The surface covered by this nanobody is a stretch of beta strands, rich in aromatic residues and threonines and bordered by loops. It belongs to the target, a cupin 2 conserved barrel domain-containing protein from leotiomyceta.

Target sequence: MAQKSRKEAEAEVRGWGFNHVFTWTDGPNAHYPPHTHAGITTHLVLKGSLTLSYPDDTNPKKEQCNVGDRFDVDANKRHEVWIGPEGCTYVIGE

Starting nanobody: QVQLQESGGGLVQPGGSLRLSCAASGFTFSSYSMSWVRQAPEKGLEWVSTIMWDGSSTYYKDSVKGRFTVSRDNAKNTLYLQMNSLKPEDAAQYYCARAVPEPLFGDEYLEHLRGQGTQVTVSS

Predicted complex (target, then binder):
């Protein structure tokens, strides 16, 4: 069993130094087209999966993130996300 | 292709109510969390409310809590915003958008807007 409780995962992300921590859930196969944010964000996957790509990289790759994986997105870095077939729940810190 | 069409705006007096609707097509509406955002003249976009894809949770900007209620009908591919006790500062063009998992405190939704919005005007 690799799944943490929501409270445990939020505490972990706060321990990484993020002040605004919340849990987000998306339904099956949701798609976030390329977009940016003004600040750095972290993400810890609790349930399901997602796939991440950086379209502005020289050789963009799609990287799948599964339960327990962390990924950070730099401020103003364009990124694209595809939510897996079972949906995805993840904790976001900023 | 994602299509969103907002409706239900109008002119009301302070303290009045309006119910906004957002008709969705071109994507699987029930897989996406949805947000309402608004823009007053010469102001940036302001996040108002978000509802999770399955309707399990709702979130509101502090200034509208207790007055606005977001809801959705996934069978009809429609998002709603019930606005009660309207104030002059609520006057804006209102847009719906697929929610981004950014902080609820402020986000730039401009590149995610798909409809023309619906105007809410509050005047005595």
């Amino acid at each position: 069993m690799a799944q943490k409780s929501r409270k445990e995962a939020e505490a972990e992300v706060r321990g990484w130094g993020f002040n605004h921590v919340f849990t987000w859930t998306d339904g099956p196969n949701a798609h976030y087209p390329p977009h940016t944010h003004a600040g750095i964000t972290t993400h810890l996957v609790l349930k399901g999966s997602l796939t991440l790509s950086y379209p502005d990289d020289t050789n963009p790759k799609k990287e799948q993130c599964n339960v327990g994986d962390r990924f950070d997105v730099d401020a103003n870095k364009r990124h694209e996300v595809w939510i897996g077939p079972e949906g995805c729940t993840y904790v976001i810190g900023e | 292709q994602v299509q969103l069409q907002e409706s239900g705006g109008g002119l009301v007096q302070p303290g009045g109510s309006l119910r906004l609707s957002c008709a969705a097509s071109g994507f699987t509406f029930s897989s996406y969390s949805m947000s309402w955002v608004r823009q007053a003249p010469e102001k940036g976009l302001e996040w108002v409310s978000t509802i999770m894809w399955d309707g399990s949770s709702t979130y509101y900007k502090d200034s509208v809590k207790g007055r606005f209620t977001v809801s959705r009908d996934n069978a009809k591919n429609t998002l709603y915003l019930q606005m009660n006790s309207l104030k002059p500062e609520d006057a804006a063009q209102y847009y719906c958008a697929r929610a981004v998992p950014e902080p609820l405190f402020g986000d730039e939704y401009l590149e995610h807007l798909r409809g023309q919005g619906t105007q809410v005007t509050v005047s005595s």

All structures and binding effects here are computed, not measured. Each step alters the template, the best design so far. Substitutions are always in the binder, whose binding loops are CDR1, CDR2 and CDR3. Numbering is sequential along each chain and follows no antibody scheme.

Problem 1. Phe105 in CDR3 rests against target His20. What does F105R do?

Solution. Predicted binding is essentially unchanged, and the template keeps Phe105. The arginine lies against target Ala38 instead, so one contact may make up for the other.

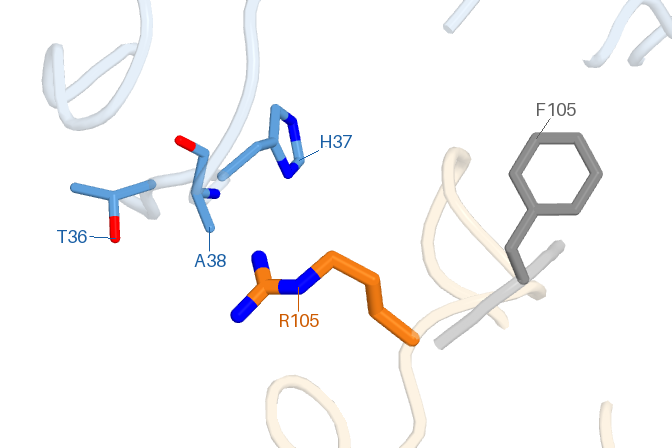
F105R near target Thr36, His37 and Ala38, with the old binder overlaid on the new pose (old side chain gray, new orange, target blue). Only one of the repeated predictions is pictured each time, with dashes for its possible hydrogen bonds; the text goes by what most predictions agree on, which may be fewer bonds.

Problem 2. In CDR1, Ser31 hydrogen-bonds to the backbone of target Gly27 and Pro28, while Tyr32 touches target Ala30 and bonds to the His31 backbone. Ala99 in CDR3 meets target Trp24. How do S31N, Y32L and A99V fare together?

Solution. They are predicted to be harmful and are dropped. The binder cannot be placed reliably. Losing the tyrosine's hydrogen bond or crowding Trp24 could be responsible.

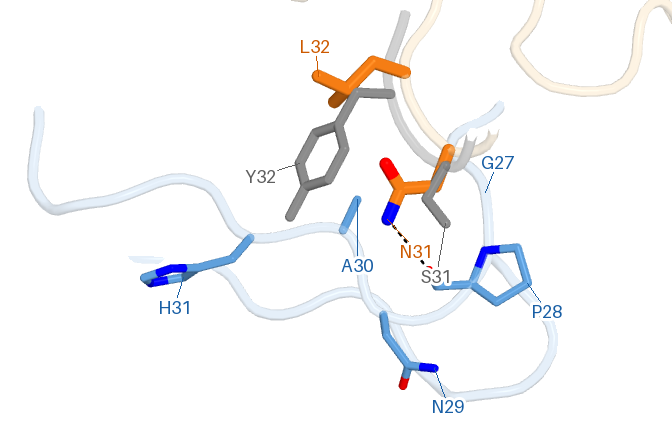
S31N and Y32L beside the target segment from Gly27 to His31.

Problem 3. Ser33 in CDR1 sits against target Trp24. What follows from S33Y?

Solution. Predicted affinity decreases, so serine stays. No dependable binding pose emerges; a phenol ring may simply be too large for the space beside the tryptophan.

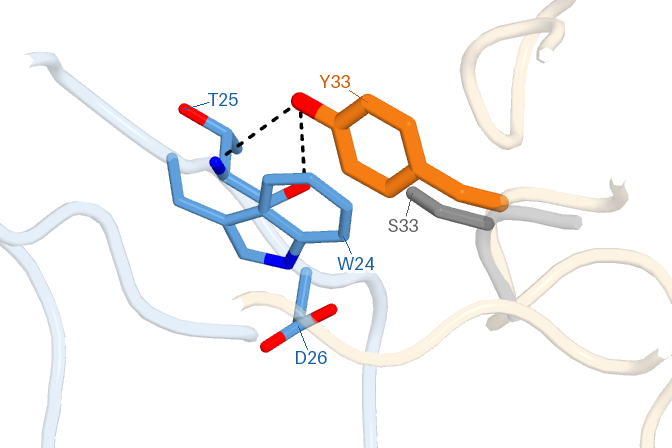
S33Y with target Trp24, Thr25 and Asp26.

Problem 4. Ser57 in CDR2 has no lasting contact, and Val100 in CDR3 grazes target Trp24 and Tyr32. What is the effect of S57Y with V100T?

Solution. The pair is expected to enhance affinity, and both enter the template. Tyr57 reaches target Arg6, Thr23 and Thr25, while Thr100 remains as peripheral as the valine. The ring's added packing is the likelier cause, though this step does not separate the two.

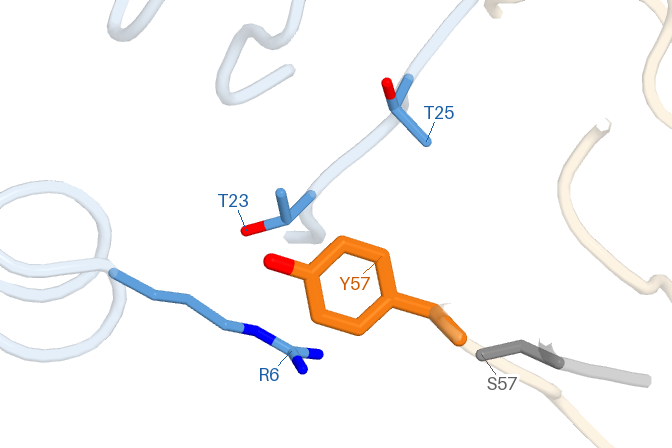
S57Y with target Arg6, Thr23 and Thr25.

Problem 5. Binder Ser33, Met52 and Ala99 all touch target Trp24. Ser33 also bonds to the backbone of target Thr25, a residue that Met52 in CDR2 contacts too. What happens with S33M, M52S and A99Y?

Solution. Predicted binding is sharply reduced, and the template stands. The complex is too uncertain to read, but enlarging two small residues while shortening the methionine plausibly spoils the fit around Trp24.

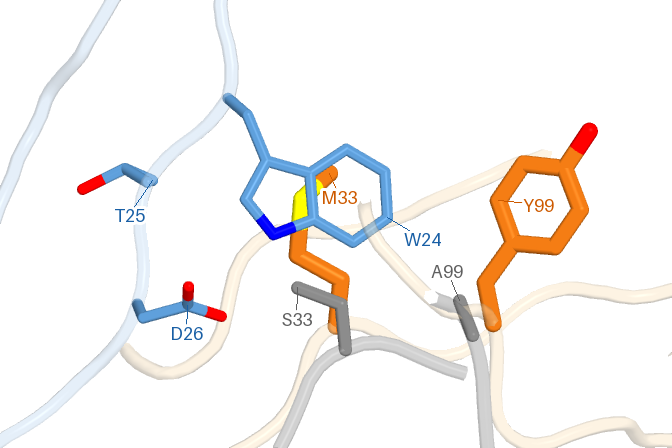
S33M and A99Y near target Trp24, Thr25 and Asp26.

Problem 6. Binder Met52 lies across target Trp24 and Thr25. How does M52N fare?

Solution. It is expected to reduce affinity and is set aside. The model finds no trustworthy pose. A short, polar amide is probably a poor replacement for a flexible, nonpolar chain against an indole ring.

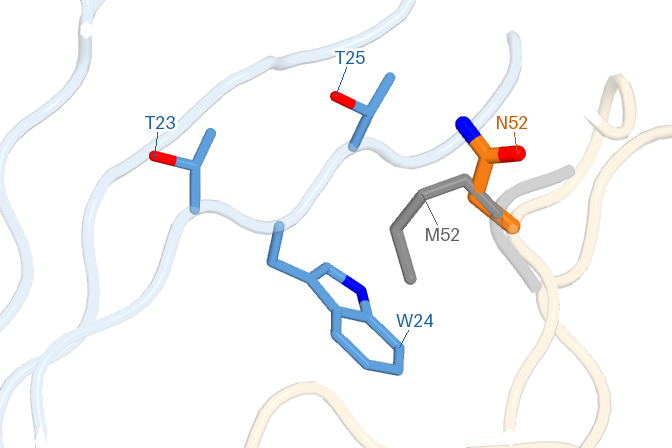
M52N beside target Thr23, Trp24 and Thr25.

Problem 7. Tyr59 in CDR2 hydrogen-bonds to target Arg6 and the Thr23 backbone. In CDR3, Pro101 nestles among target Trp24, Tyr32, Tyr90 and Ile92, while Leu104 has no consistent partner. What do Y59L, P101A and L104N do?

Solution. Predicted affinity falls, and none is kept. The binder's placement becomes uncertain. Leucine cannot form the tyrosine's side-chain hydrogen bonds, and alanine lacks proline's rigid ring, so either loss might matter.

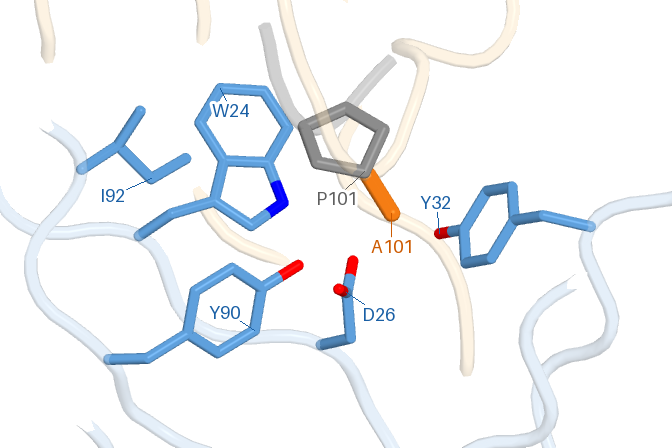
P101A among target Trp24, Tyr32, Tyr90 and Ile92.

Problem 8. Thr50 in CDR2 touches target Trp24, binder Tyr57 covers target Arg6, Thr23 and Thr25, and binder Leu104 has no steady contact. What comes of T50A, Y57F and L104F?

Solution. Predicted binding is improved, and all three join the template. Ala50 makes no stable contact, Phe57 retains Arg6 and Thr23, and Phe104 meets target Phe22 and Trp24. A less polar binding face may suit these strands, but the credit cannot be divided here.

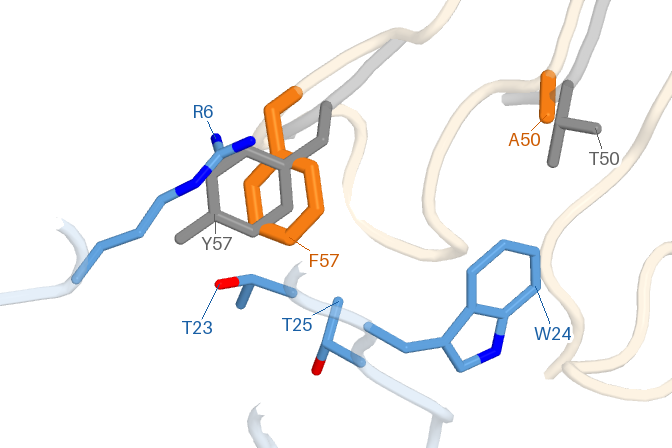
Y57F and T50A with target Arg6, Thr23, Trp24 and Thr25.

Problem 9. Binder Phe104 now leans on target Phe22 and Trp24. What does the reversal F104L do?

Solution. Predicted affinity increases, so the template takes leucine back. Leu104 touches both rings, and its backbone hydrogen-bonds to target His20. The smaller side chain may let the loop settle better, which suggests that the previous gain came from the CDR2 substitutions.

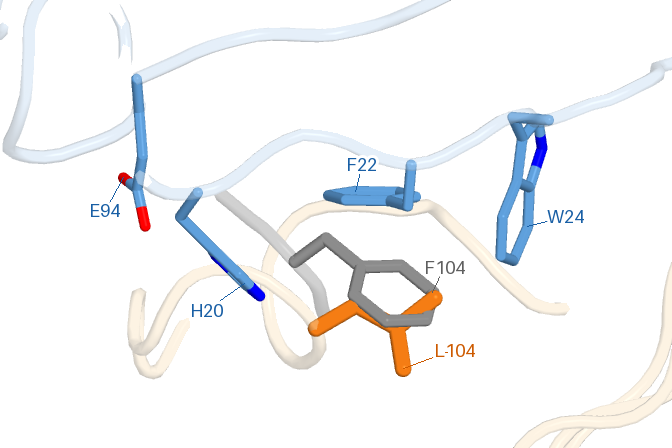
F104L near target His20, Phe22 and Trp24.

Problem 10. Binder Phe57 contacts target Arg6 and Thr23. How does F57Y, which adds a hydroxyl, compare?

Solution. It is predicted to be harmful, and phenylalanine remains. Tyrosine touches the same residues, so the contacts do not explain the difference.

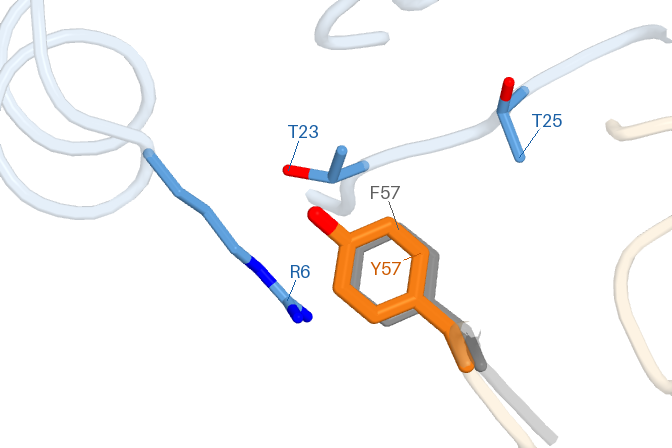
F57Y beside target Arg6, Thr23 and Thr25.

Problem 11. Binder Phe57 lies on target Arg6 and Thr23, while Asp107 in CDR3 touches target Ala38 and bonds to its backbone. What results from F57S with D107T?

Solution. Predicted affinity drops steeply, and both are discarded. Neither new residue holds a contact, and binder Pro101 parts from target Phe22. Serine is probably too short to reach the strand, consistent with step 4, although the lost aspartate may contribute.

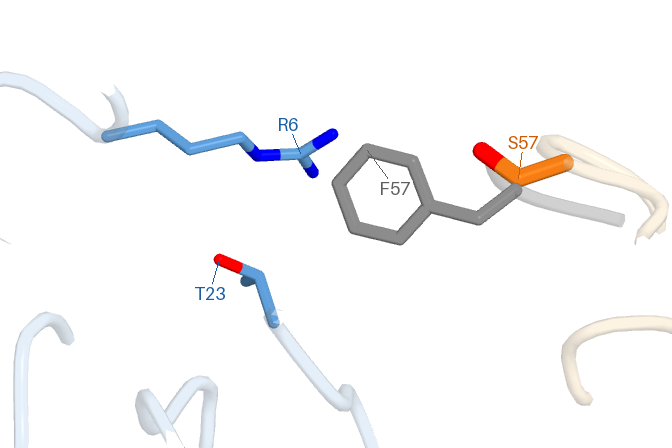
F57S with target Arg6 and Thr23.

Problem 12. The methyl group of binder Ala99 sits by target Trp24. What is the effect of A99L?

Solution. It is expected to reduce affinity greatly, so alanine stays. Leucine only brushes target Trp24 and Tyr32. In CDR2, Trp53 loses a hydrogen bond to target Thr25, while Phe57 and Tyr59 lose their packing against target Thr23 and Trp24, respectively. The extra bulk appears to wedge the surfaces apart.

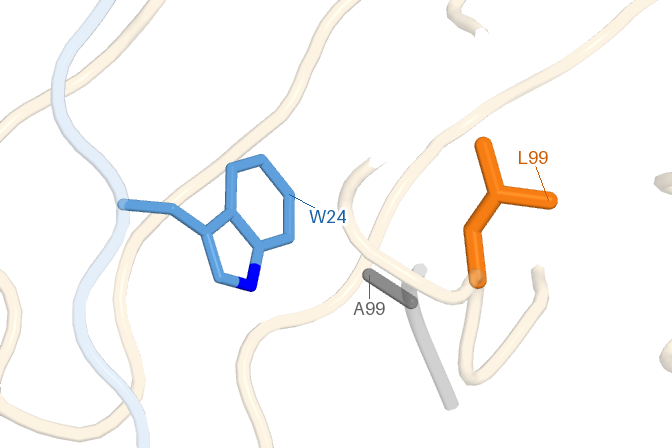
A99L next to target Trp24.

Problem 13. Binder Ser31 bonds to the backbone of target Gly27 and Pro28, and binder Asp107 to that of target Ala38. Tyr109 in CDR3 touches target His35. How do S31T, D107T and Y109T fare?

Solution. Predicted binding is reduced, leaving the template as it was. Thr31 keeps the bond to Gly27 but not to Pro28, the other two threonines disengage, and binder Tyr59 slips off target Trp24. A looser hold on the target's loops is a plausible cause.

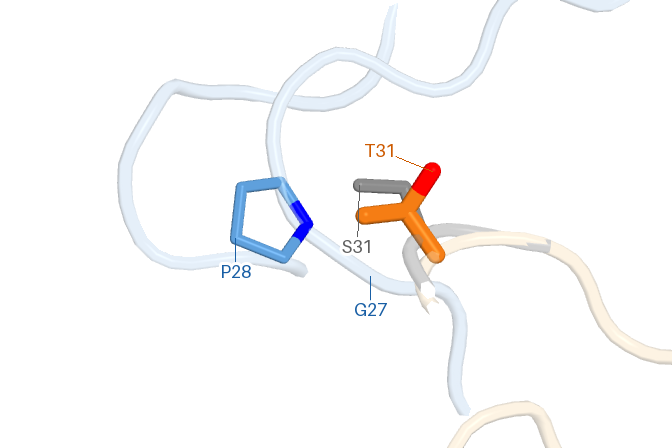
S31T beside target Gly27 and Pro28.

Problem 14. Glu102 in CDR3 hydrogen-bonds to target His35 and lies against His37. What does the charge reversal E102R do?

Solution. Predicted affinity decreases, and glutamate is retained. Arginine bonds to target His37 and Thr41, but binder Thr100 loses target Tyr32 and binder Pro101 loses target Phe22. An acid may suit these histidines better, or the longer side chain may displace the loop.

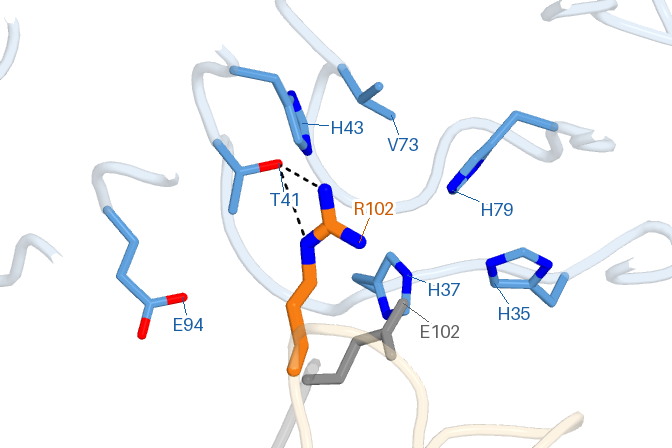
E102R among target His35, His37, Thr41 and His43.

Problem 15. Binder Phe105 now contacts target His20, Phe22, Thr41, Ile92 and Glu94. What happens with F105Y?

Solution. The substitution is predicted to be harmful and is not adopted. Tyr105 has no persistent contact, and binder Pro101 loses target Phe22. The hydroxyl may not fit this snug site. Arginine was perhaps tolerated in step 1 because Phe105 then had little packing to lose.

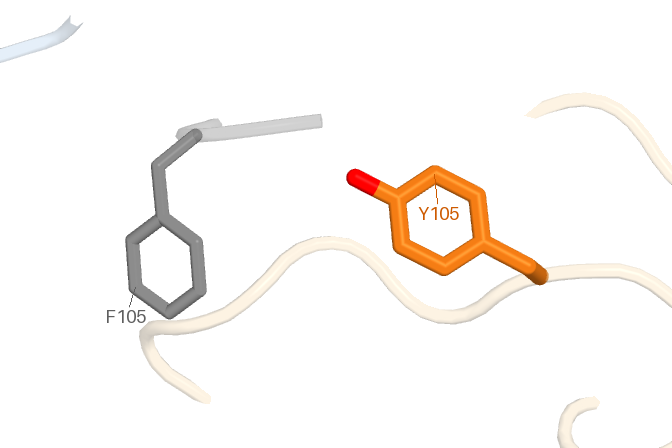
F105Y, with the old binder overlaid on the new pose and no target residue near enough to draw.

Problem 16. Trp53 in CDR2 spans target Thr25 to Pro28, hydrogen-bonding to Thr25 and the Asp26 backbone. Binder Ser31 bonds to target Gly27 and Pro28, and binder Asp107 to target Ala38. What do S31F, W53H and D107M do?

Solution. Predicted binding is greatly reduced, and all are rejected. His53 keeps the Thr25 bond but loses Pro28 and the Asp26 bond. Phe31 touches Pro28 without bonding, and Met107 leaves Ala38. Contacts elsewhere are both gained and lost, but the missing bonds to the target's backbone probably dominate.

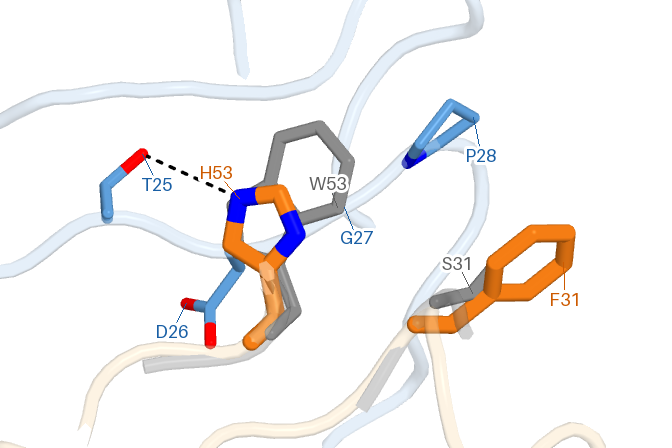
W53H and S31F along target Thr25, Asp26, Gly27 and Pro28.

Problem 17. Binder Met52 covers target Trp24 and Thr25, and binder Pro101 fits against target Phe22, Trp24 and Ile92. What follows from M52T with P101Y?

Solution. A large decrease in affinity is predicted, so the template holds. Thr52 keeps the methionine's partners, whereas Tyr101 reaches only target Tyr90, and binder Thr100 loses target Tyr32. Tyrosine may distort CDR3, but either substitution could be responsible.

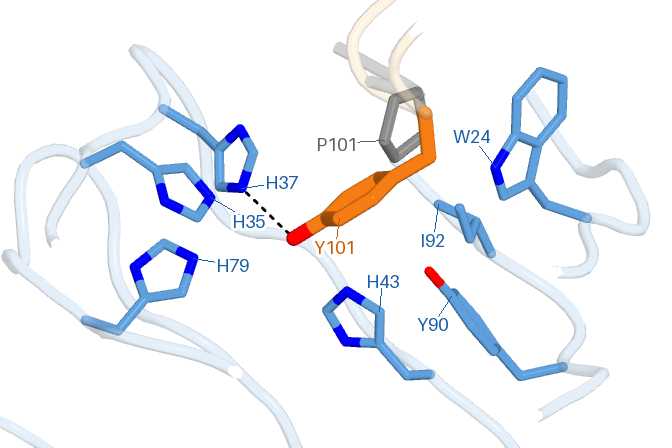
P101Y near target Trp24, Tyr90 and Ile92.

Problem 18. With binder Met52 still on target Trp24 and Thr25, how does M52T fare alone?

Solution. It is predicted to be very harmful even by itself, so Met52 stays and the previous loss cannot be pinned on P101Y. Threonine touches the same residues, and the mixed shifts elsewhere explain little. As with asparagine, a short polar side chain probably covers the tryptophan less well.

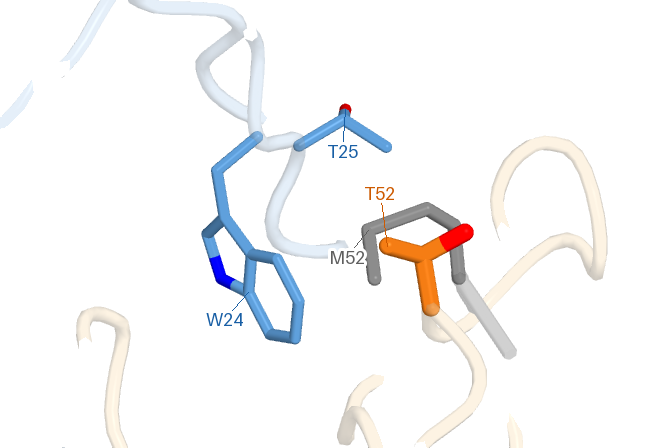
M52T with target Trp24 and Thr25.

Problem 19. Pro103 in CDR3 makes no sustained contact in this template. What does P103F do?

Solution. It is predicted to be helpful and is carried forward. Phe103 has no steady partner either, but its neighbor Glu102 gains a hydrogen bond to target His37. The effect may be indirect, with the removal of proline letting the backbone adjust.

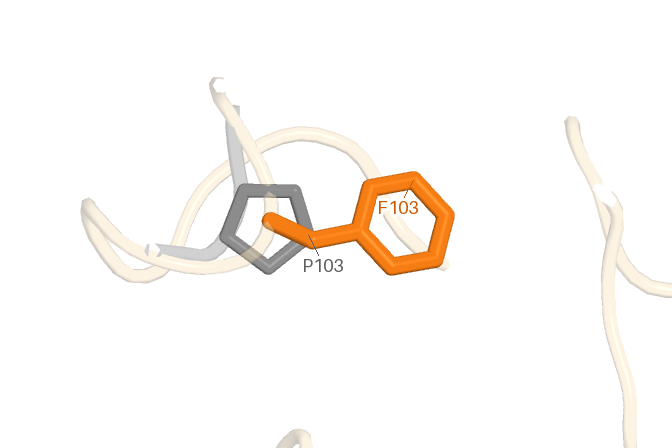
P103F, with no target residue close enough to show.

The best design comes from step 19. It differs from the start by T50A, S57F, V100T and P103F, and its predicted binding is greatly improved.

Final sequence: QVQLQESGGGLVQPGGSLRLSCAASGFTFSSYSMSWVRQAPEKGLEWVSAIMWDGSFTYYKDSVKGRFTVSRDNAKNTLYLQMNSLKPEDAAQYYCARATPEFLFGDEYLEHLRGQGTQVTVSS

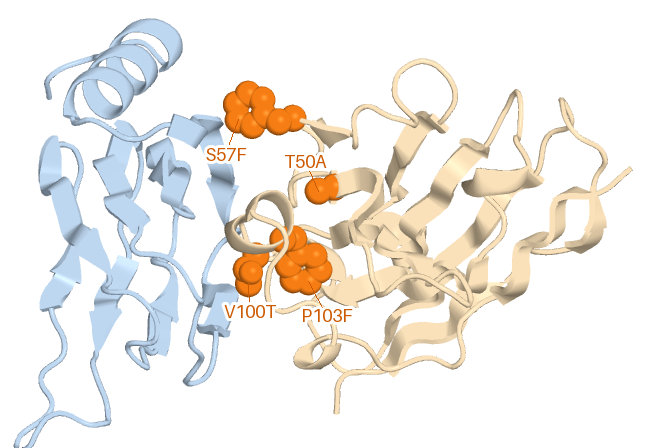
The final complex, with the target pale blue, the binder pale orange and the side chains that differ from the start as orange spheres.

The predictions favor a close fit around target Trp24. On the binder, that means small residues at 33 and 99, a long nonpolar methionine at 52, and leucine over phenylalanine at 104. Ala50, Tyr59 and Pro101 complete this cluster, though none was changed alone. Nearby, the models prefer phenylalanine to tyrosine at both 57, against target Thr23, and 105, against target His20, Phe22 and Ile92.

At the edges, they favor keeping the hydrogen bonds from binder Ser31, Tyr32 and Trp53 to the target's backbone, on the evidence of combined substitutions. Glutamate is preferred to arginine at 102, beside target His37, and phenylalanine to proline at 103, perhaps for loop shape. The changes to avoid, as modelled, are bulk at 33 or 99, short polar residues at 52, hydroxyls on the rings at 57 and 105, and charge reversal at 102.